# Side-chain swaps in a nanobody against a bacterial receiver domain

The target, a bacterial response regulator receiver domain-containing protein: MVQAPTLLLIDDDADDQEIFSIALQNISTLIRFVISDNCKEALEKLTKDKMFKPDFIFLDLNMPGMSGSQCLAEIKKQKRLKHIPVIIYTTSSGQRDKEETKKLGANYFLTKPTDINKLITILKKILSGEEKFVEAQ

The starting nanobody: QVQLVESGGGVVQPGRSLRLSCAASGFTISNYTLGWYRQAPGKQRELVAYIIVAIDITRYADSVKGRFTISRDNSKNTMYLQMNSLKPEDTAVYYCARIDDDFDNPDYWGQGTQVTVSS

Predicted structure:
């Protein structure tokens, strides 16, 4: 009938996954939360099930195997998936990573907050569309 | 105490528009999910649209997508349903509801407002 909004987190760190889940439930228990531990698993879910189309993807850069930047590039190659907002969610704060992921099509770059209340606050802004990369003209 | 009061229903011709209002009291809508449901004669109540107010996410049933728009005004603690291009099959009692974690079992319902679309 009417579908719940779906958020996919691609992150191999169980503690970060749990913190994200708690923050998300604080915002709304109606959001469907899907976790993939790595990009290969995430891409399999995204490509094998045509009915699986998350409203948001949060992507860690620091994962074993396929890097987060490679993962972002693979998602953005696919016509069905390239318009899904992808938010980088990582411990990295380097300007190089921000610029590279922006060029690859990331919609925002979020350095993982150390405070869950700060995470809740910024997630509300991201999910409502208030936080995104500004495109230069 | 939690109350939801619908208004704005009426009798209209096909192709016309109506705007429903749902005034909430006893809670602040900004922290909740609100929905519009409808029940046509002889049918079960169905979800038409909802809004997760905190993050401004809206969703619609396929039967109304592109014709109906859900919105809210947090300062008036009120939700709205703009219904354009109304069809006879939109005839129903329309209810606003506060949703916690189950779209099939909202916590609170309004009393409903009748919308009748006929020539």
């Amino acid at each position: 009938m009417v579908q719940a909004p779906t958020l996919l987190l691609i992150d191999d760190d169980a503690d970060d996954q749990e913190i994200f889940s708690i923050a998300l439930q604080n915002i709304s228990t109606l959001i469907r939360f899907v976790i993939s531990d790595n990009c290969k698993e995430a891409l399999e879910k995204l490509t094998k099930d045509k009915m699986f189309k998350p409203d948001f993807i949060f992507l860690d850069l620091n994962m074993p195997g396929m890097s987060g930047s490679q993962c972002l590039a693979e998602i953005k190659k696919q016509k069905r998936l390239k318009h899904i907002p992808v938010i980088i969610y990582t411990t990295s704060s380097g300007q190089r990573d921000k610029e590279e992921t922006k060029k690859l099509g990331a919609n925002y770059f979020l350095t993982k907050p150390t405070d869950i209340n700060k995470l809740i606050t910024i997630l509300k802004k991201i999910l409502s569309g208030e936080e995104k990369f500004v495109e230069a003209q | 105490q939690v109350q939801l009061v619908e208004s704005g229903g009426g009798v209209v011709q096909p192709g016309r528009s109506l705007r429903l209002s749902c005034a909430a009291s006893g809670f602040t809508i900004s922290n909740y999910t609100l929905g519009w449901y409808r029940q046509a004669p002889g049918k079960q109540r169905e979800l038409v649209a909802y809004i997760i107010v905190a993050i401004d996410i809206t969703r619609y049933a396929d039967s109304v997508k592109g014709r109906f728009t859900i919105s809210r005004d947090n300062s008036k603690n009120t939700m709205y349903l703009q219904m354009n291009s109304l069809k006879p099959e939109d005839t129903a009692v329309y209810y606003c509801a506060r949703i916690d974690d189950d779209f099939d079992n909202p916590d609170y319902w309004g009393q409903g407002t009748q919308v009748t679309v006929s020539s």

The site combined the target's N-terminal stretch (Val2 to Pro5), the region around Leu30, Asp55 and Phe56, and helical residues Ile27, Lys124 and Leu127. The binder met this largely nonpolar surface mainly through CDR2, with CDR1 and CDR3 reaching target Leu30.

All structures and binding outcomes here were computed, not measured. Numbering is sequential along each chain and follows no antibody scheme. Swaps were always in the binder, and target residues are labelled as such below.

## 1. Position 52

The first mutant had phenylalanine in place of Ile52, a CDR2 residue resting on target Pro5. This variant of the starting design was predicted to be a much weaker binder and was dropped. No reliable pose emerged; perhaps the ring was too bulky for this arrangement of the loop.

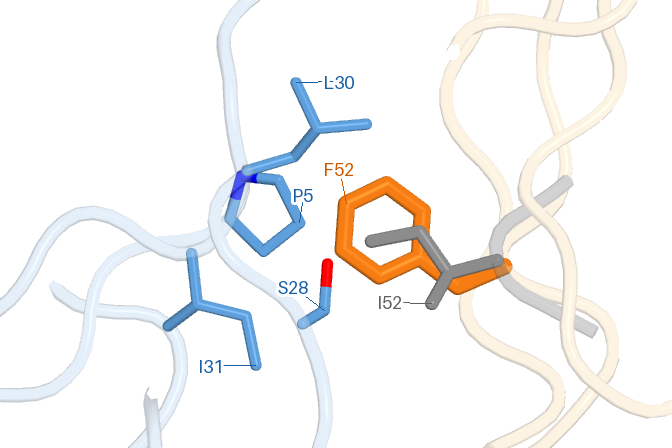
Phenylalanine (orange) in place of Ile52 (gray), with target Pro5, Ser28, Leu30 and Ile31 (blue). Dashes in these pictures mark polar contacts in a single prediction; the text counts only contacts that most of the models share.

## 2. Positions 54, 57 and 104

Proline went in place of Ala54, valine in place of Ile57 and asparagine in place of Asp104. Only Ile57 had steady partners, target Pro5 and Phe56. With these swaps, the nanobody was expected to bind better, and it became the best design so far.

Pro54 lay against target Ile27, Val57 grazed target Leu127 and Ser128, and binder Ile52 reached target Leu30. Proline may have stiffened CDR2 while adding nonpolar contact, though this mutant did not isolate it.

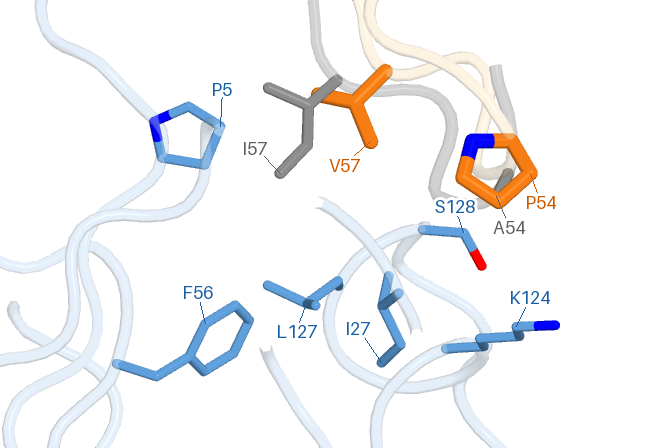
Proline and valine in place of Ala54 and Ile57, near target Pro5, Ile27, Phe56 and Leu127.

## 3. Positions 50, 100 and 101

Serine went in place of Tyr50, valine in place of Asp100 and isoleucine in place of Asp101. Tyr50 had touched target Val2 and Pro5 and hydrogen-bonded to the target's Gln3 backbone; both CDR3 aspartates had grazed target Thr29 and Leu30. As a result of the swaps, much predicted affinity was lost. Without a dependable pose, the cause remained unclear.

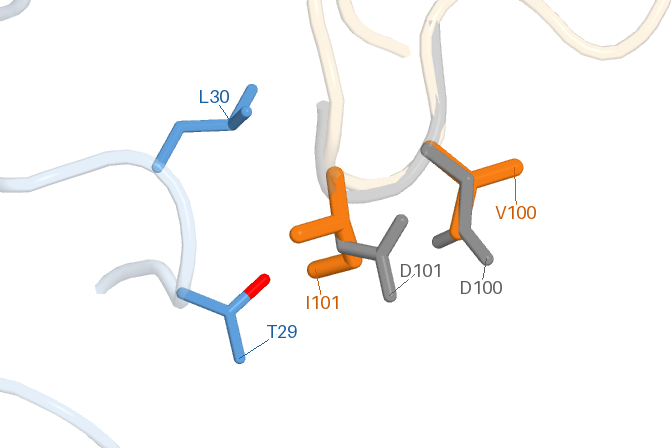
Valine and isoleucine in place of Asp100 and Asp101, overlaid on the earlier pose near target Thr29 and Leu30.

## 4. Positions 50, 52 and 100

This mutant had valine in place of Tyr50, phenylalanine in place of Ile52 and proline in place of Asp100. The old residues had mainly covered target Val2, Pro5 and Leu30. Compared with the best design so far, it showed a loss of computed affinity.

The binder shifted, Phe52 met target Val2 and Pro5, and binder Thr33 and Leu47 lost their packing. Pro100 had no steady partner and may have constrained CDR3 unfavorably.

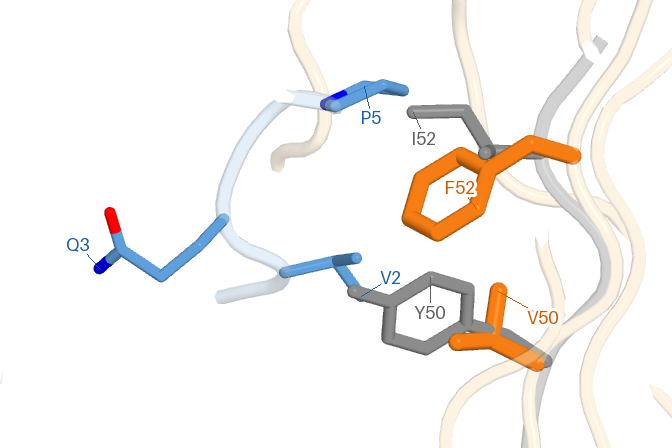
Valine and phenylalanine in place of Tyr50 and Ile52 near target Val2, Gln3 and Pro5, with the old binder overlaid on the new pose.

## 5. Positions 52 and 56

Phenylalanine went in place of Ile52, which had touched target Pro5 and Leu30, and serine in place of Asp56, which had no steady partner. The variant was modelled as about equally effective and was not kept.

Phe52 added target Ser28 and Ile31, and Ser56 formed a backbone hydrogen bond with target Leu127. Binder Thr33 and Ile99 lost their packing against target Leu30, so gains and losses plausibly cancelled.

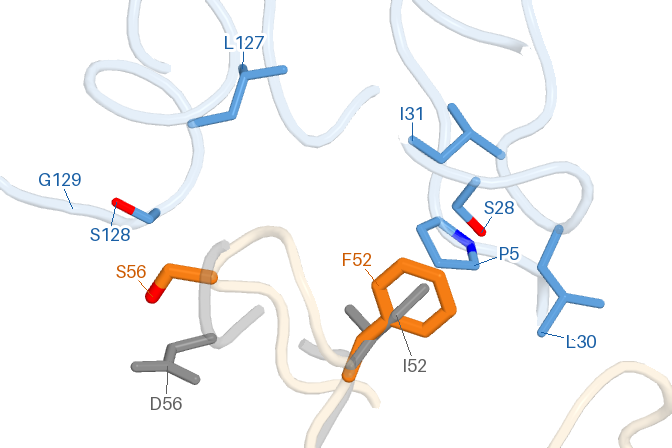
Phenylalanine and serine in place of Ile52 and Asp56 near target Pro5, Leu30 and Leu127, with the old binder overlaid on the new pose.

## 6. Positions 52 and 103

Phenylalanine in place of Ile52 came with tryptophan in place of Phe103, in CDR3. The old residues had shared target Leu30 and touched target Pro5 and Ala4, respectively. With both swaps, the nanobody was predicted to bind worse. Both new rings pressed on target Pro5 and Leu30, possibly crowding that patch, and binder Ile55 lost target Lys124.

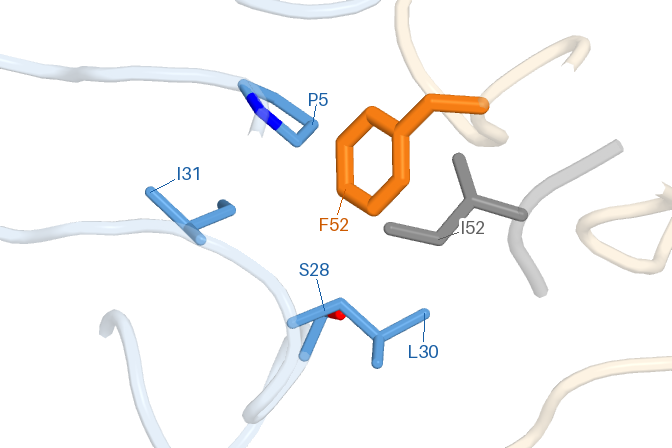
Phenylalanine in place of Ile52, near target Pro5, Ser28, Leu30 and Ile31.

## 7. Positions 52, 59 and 99

Phenylalanine went in place of Ile52, tyrosine in place of Arg59 and leucine in place of Ile99. Both isoleucines had touched target Leu30, and Arg59 had formed a salt bridge with target Asp55. The swaps cost much predicted affinity, and the pose was uncertain. Losing the charge pair was one plausible cause.

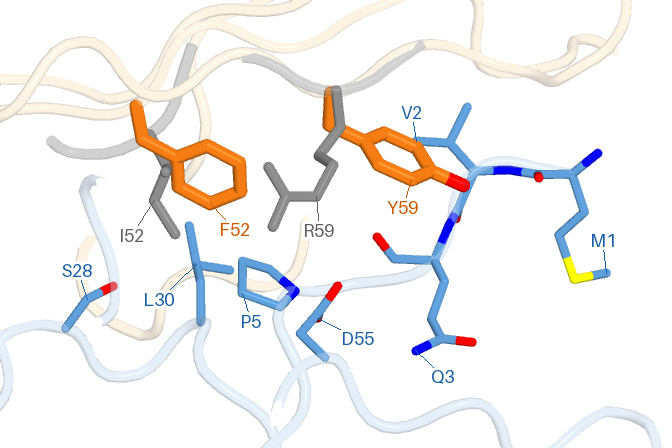
Phenylalanine and tyrosine in place of Ile52 and Arg59, overlaid on the earlier pose near target Pro5, Leu30 and Asp55.

## 8. Position 50

Valine alone went in place of Tyr50, which had engaged target Val2, Gln3 and Pro5. Compared with the best design so far, this mutant showed a gain in predicted affinity and replaced it. Val50 only brushed target Val2, so contacts did not explain the gain. A smaller side chain may have given the target's N-terminus room.

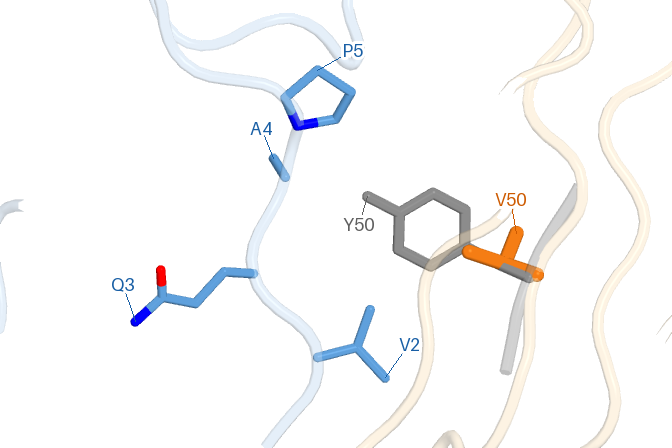
Valine in place of Tyr50, near target Val2 through Pro5.

## 9. Position 54

Alanine returned in place of Pro54, which had rested on target Ile27. The variant was computed to be a much weaker binder. Ala54 only skimmed target Ile27 and Lys124, suggesting that proline's packing, rigidity or both mattered.

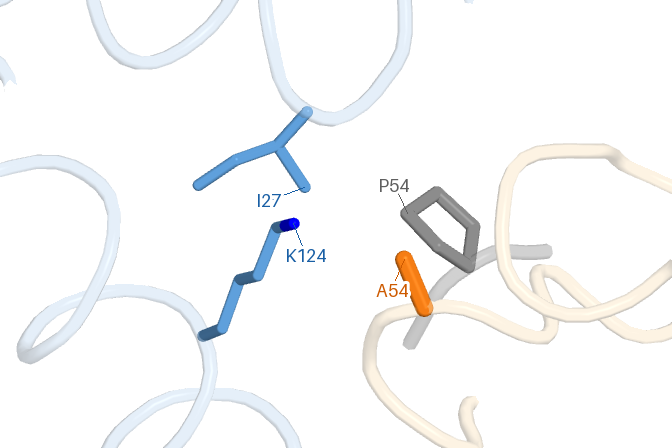
Alanine in place of Pro54, near target Ile27 and Lys124.

## 10. Positions 52, 102 and 103

Threonine went in place of Ile52, asparagine in place of Asp102 and leucine in place of Phe103. All three had touched target Leu30, Asp102 only faintly. With these swaps, the nanobody was expected to bind far worse. It could not be placed reliably, perhaps because the smaller side chains covered too little nonpolar surface.

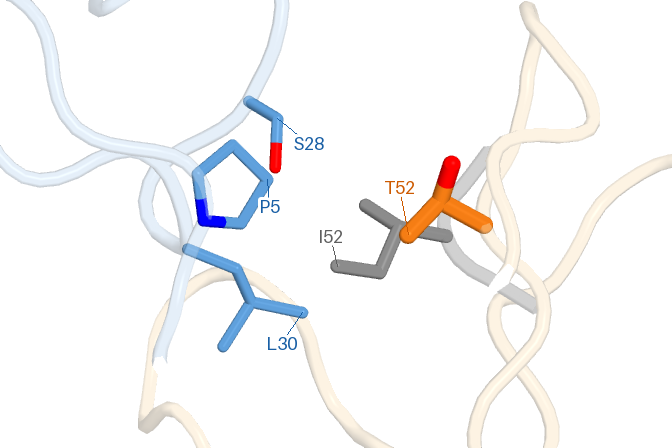
Threonine in place of Ile52, overlaid on the earlier pose near target Pro5, Ser28 and Leu30.

## 11. Positions 33, 52 and 57

Tyrosine went in place of Thr33 in CDR1, methionine in place of Ile52 and leucine in place of Val57. The first two had touched target Leu30, while Val57 had grazed target Leu127 and Ser128. As a result, modelled affinity fell sharply. No trustworthy pose emerged; the longer side chains may not have fitted.

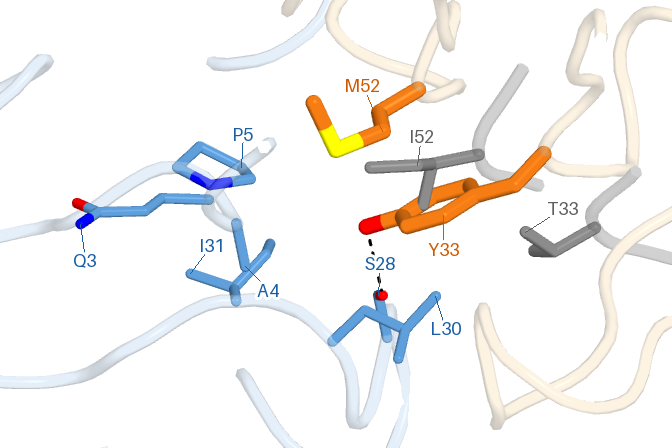
Tyrosine and methionine in place of Thr33 and Ile52, near target Ala4, Pro5 and Leu30.

## 12. Position 101

Asparagine went in place of Asp101, which had lightly touched target Thr29 and Leu30. Against the best design so far, the mutant showed a large loss of predicted affinity. Those light contacts persisted and binder Ile55 gained target Ile31, so contacts offered no explanation. The negative charge may have mattered.

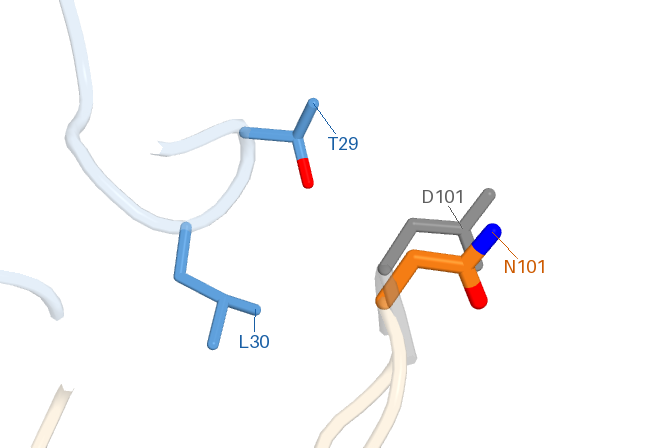
Asparagine in place of Asp101, near target Thr29 and Leu30.

## 13. Positions 54 and 103

Isoleucine went in place of Pro54, which had touched target Ile27, and leucine in place of Phe103, which had covered target Ala4 and Leu30. This variant was predicted to be a far weaker binder. Ile54 met target Lys124 instead, and Leu103 kept only target Leu30. Losing either ring could have been responsible.

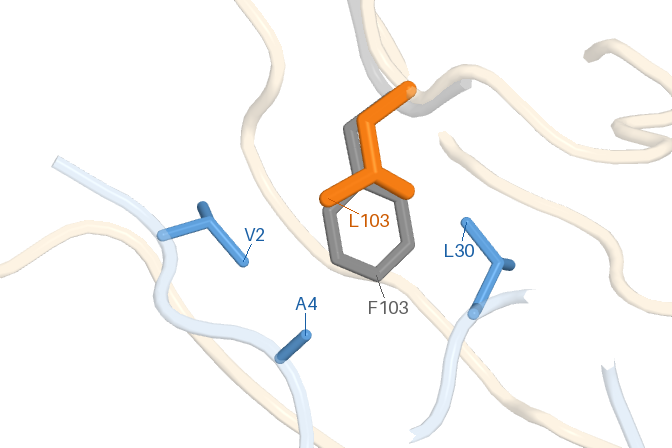
Leucine in place of Phe103, near target Val2, Ala4 and Leu30.

## 14. Positions 52 and 103

Phenylalanine in place of Ile52 and tryptophan in place of Phe103 recurred, now alongside Val50. The old pair had covered target Ala4, Pro5 and Leu30. With these swaps, the nanobody was expected to bind better, and it became the best design so far.

Phe52 held target Pro5 and Leu30, Trp103 extended to target Val2, and binder Pro54 gained a backbone hydrogen bond with target Ser128. Only position 50 distinguished this design from mutant 6, so valine probably made room for the larger rings.

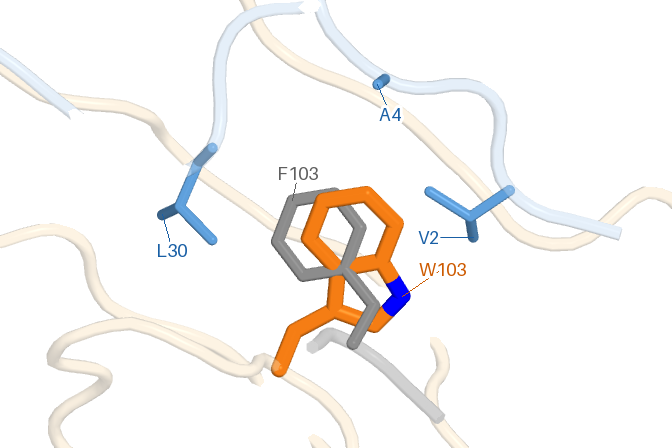
Tryptophan in place of Phe103, near target Val2, Ala4 and Leu30.

## 15. Positions 52 and 54

Isoleucine went in place of Phe52, which had touched target Pro5 and Leu30, and alanine in place of Pro54, which had engaged target Ile27 and Ser128. As a result, much computed affinity was lost. Ile52 traded target Leu30 for Ser28, and Ala54 had no steady partner, again suggesting that proline helped seat CDR2.

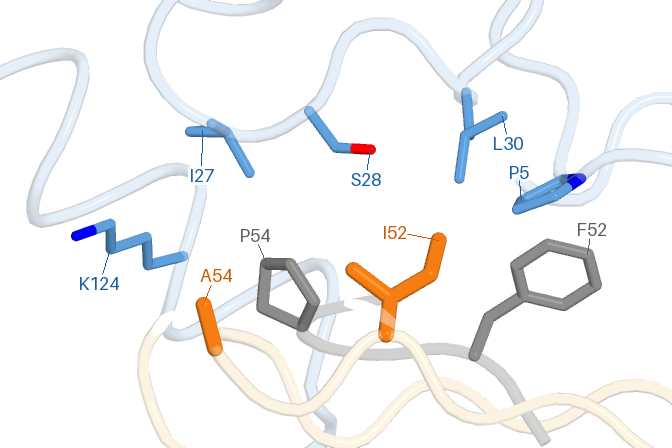
Isoleucine and alanine in place of Phe52 and Pro54, near target Pro5, Ile27 and Leu30.

## 16. Positions 50, 57 and 101

Tyrosine went in place of Val50, isoleucine in place of Val57 and asparagine in place of Asp101. Val50 had no steady partner, Val57 had touched target Pro5 and Asp55, and Asp101 had grazed target Thr29 and Leu30. Beside the best design so far, the mutant showed a large loss of predicted affinity.

Tyr50 regained the target's N-terminus, but CDR2 lost its backbone hydrogen bonds to target Leu127 and Ser128. Crowding or the lost charge may have contributed.

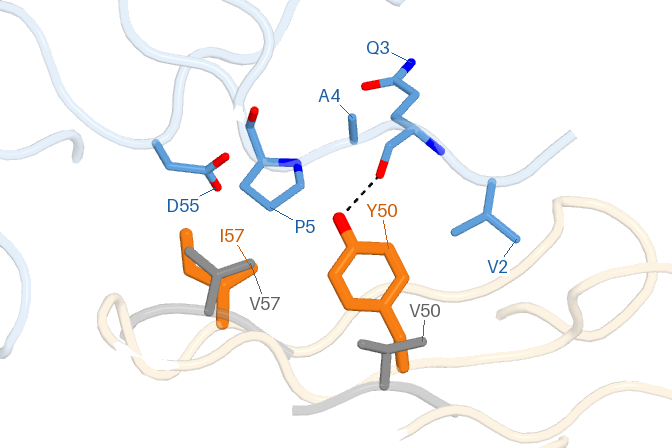
Tyrosine and isoleucine in place of Val50 and Val57, near target Val2, Pro5 and Asp55.

## 17. Positions 54, 57 and 103

Alanine went in place of Pro54, isoleucine in place of Val57 and phenylalanine in place of Trp103. Their target partners had included Ile27, Pro5 and Val2, respectively. The variant was modelled as a weaker binder. Ala54 lost target Ile27 and Ser128, Ile57 traded target Asp55 for Phe56, and Phe103 fell short of target Val2, which together probably loosened the fit.

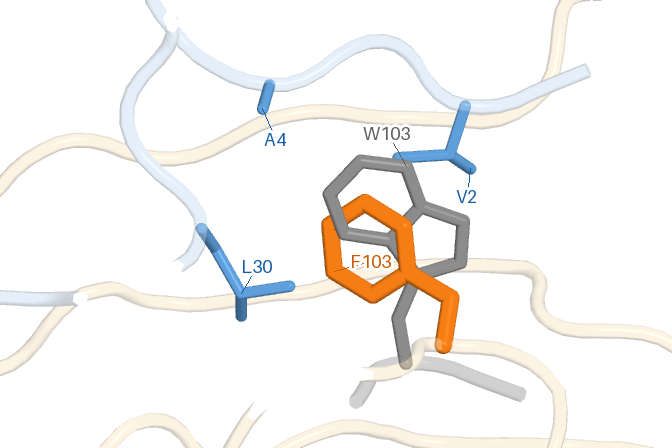
Phenylalanine in place of Trp103, near target Val2, Ala4 and Leu30.

## What this target wants

Mutant 14 was the best overall and was predicted to bind far better than the start. It carried Val50, Phe52, Pro54, Val57, Trp103 and Asn104, and its interface was modelled with confidence.

Its sequence: QVQLVESGGGVVQPGRSLRLSCAASGFTISNYTLGWYRQAPGKQRELVAVIFVPIDVTRYADSVKGRFTISRDNSKNTMYLQMNSLKPEDTAVYYCARIDDDWNNPDYWGQGTQVTVSS

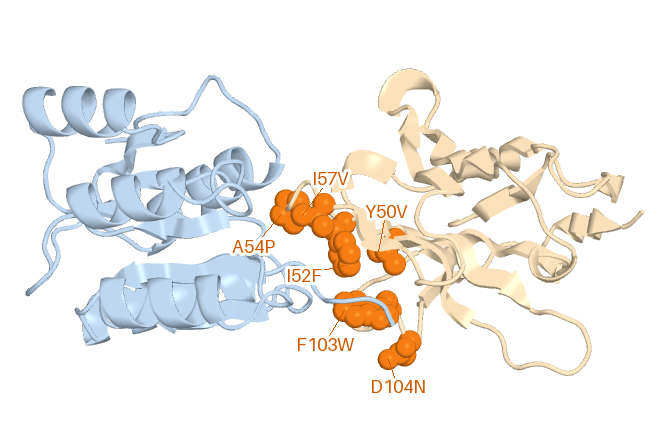
The final complex, with the target pale blue, the binder pale orange and side chains differing from the start as orange spheres.

The predictions favored nonpolar cover for target Val2, Ala4, Pro5 and Leu30, supplied by aromatic Phe52 and Trp103 with a small Val50 beside them. They also favored a CDR2 with rigid Pro54 against target Ile27, aliphatic Ile55 and Val57 against target Pro5, and backbone hydrogen bonds to target Leu127 and Ser128. Positively charged Arg59 paired with target Asp55 and compact Thr33 touched target Leu30, though neither was swapped alone.

The predictions disfavored replacing Pro54, neutralizing Asp101 despite its faint contacts, and combining Tyr50 with both larger rings. Leucine at 103 also fared poorly, although always alongside other swaps. More contacts did not reliably mean better predicted binding, and a swap's value could depend on its neighbors.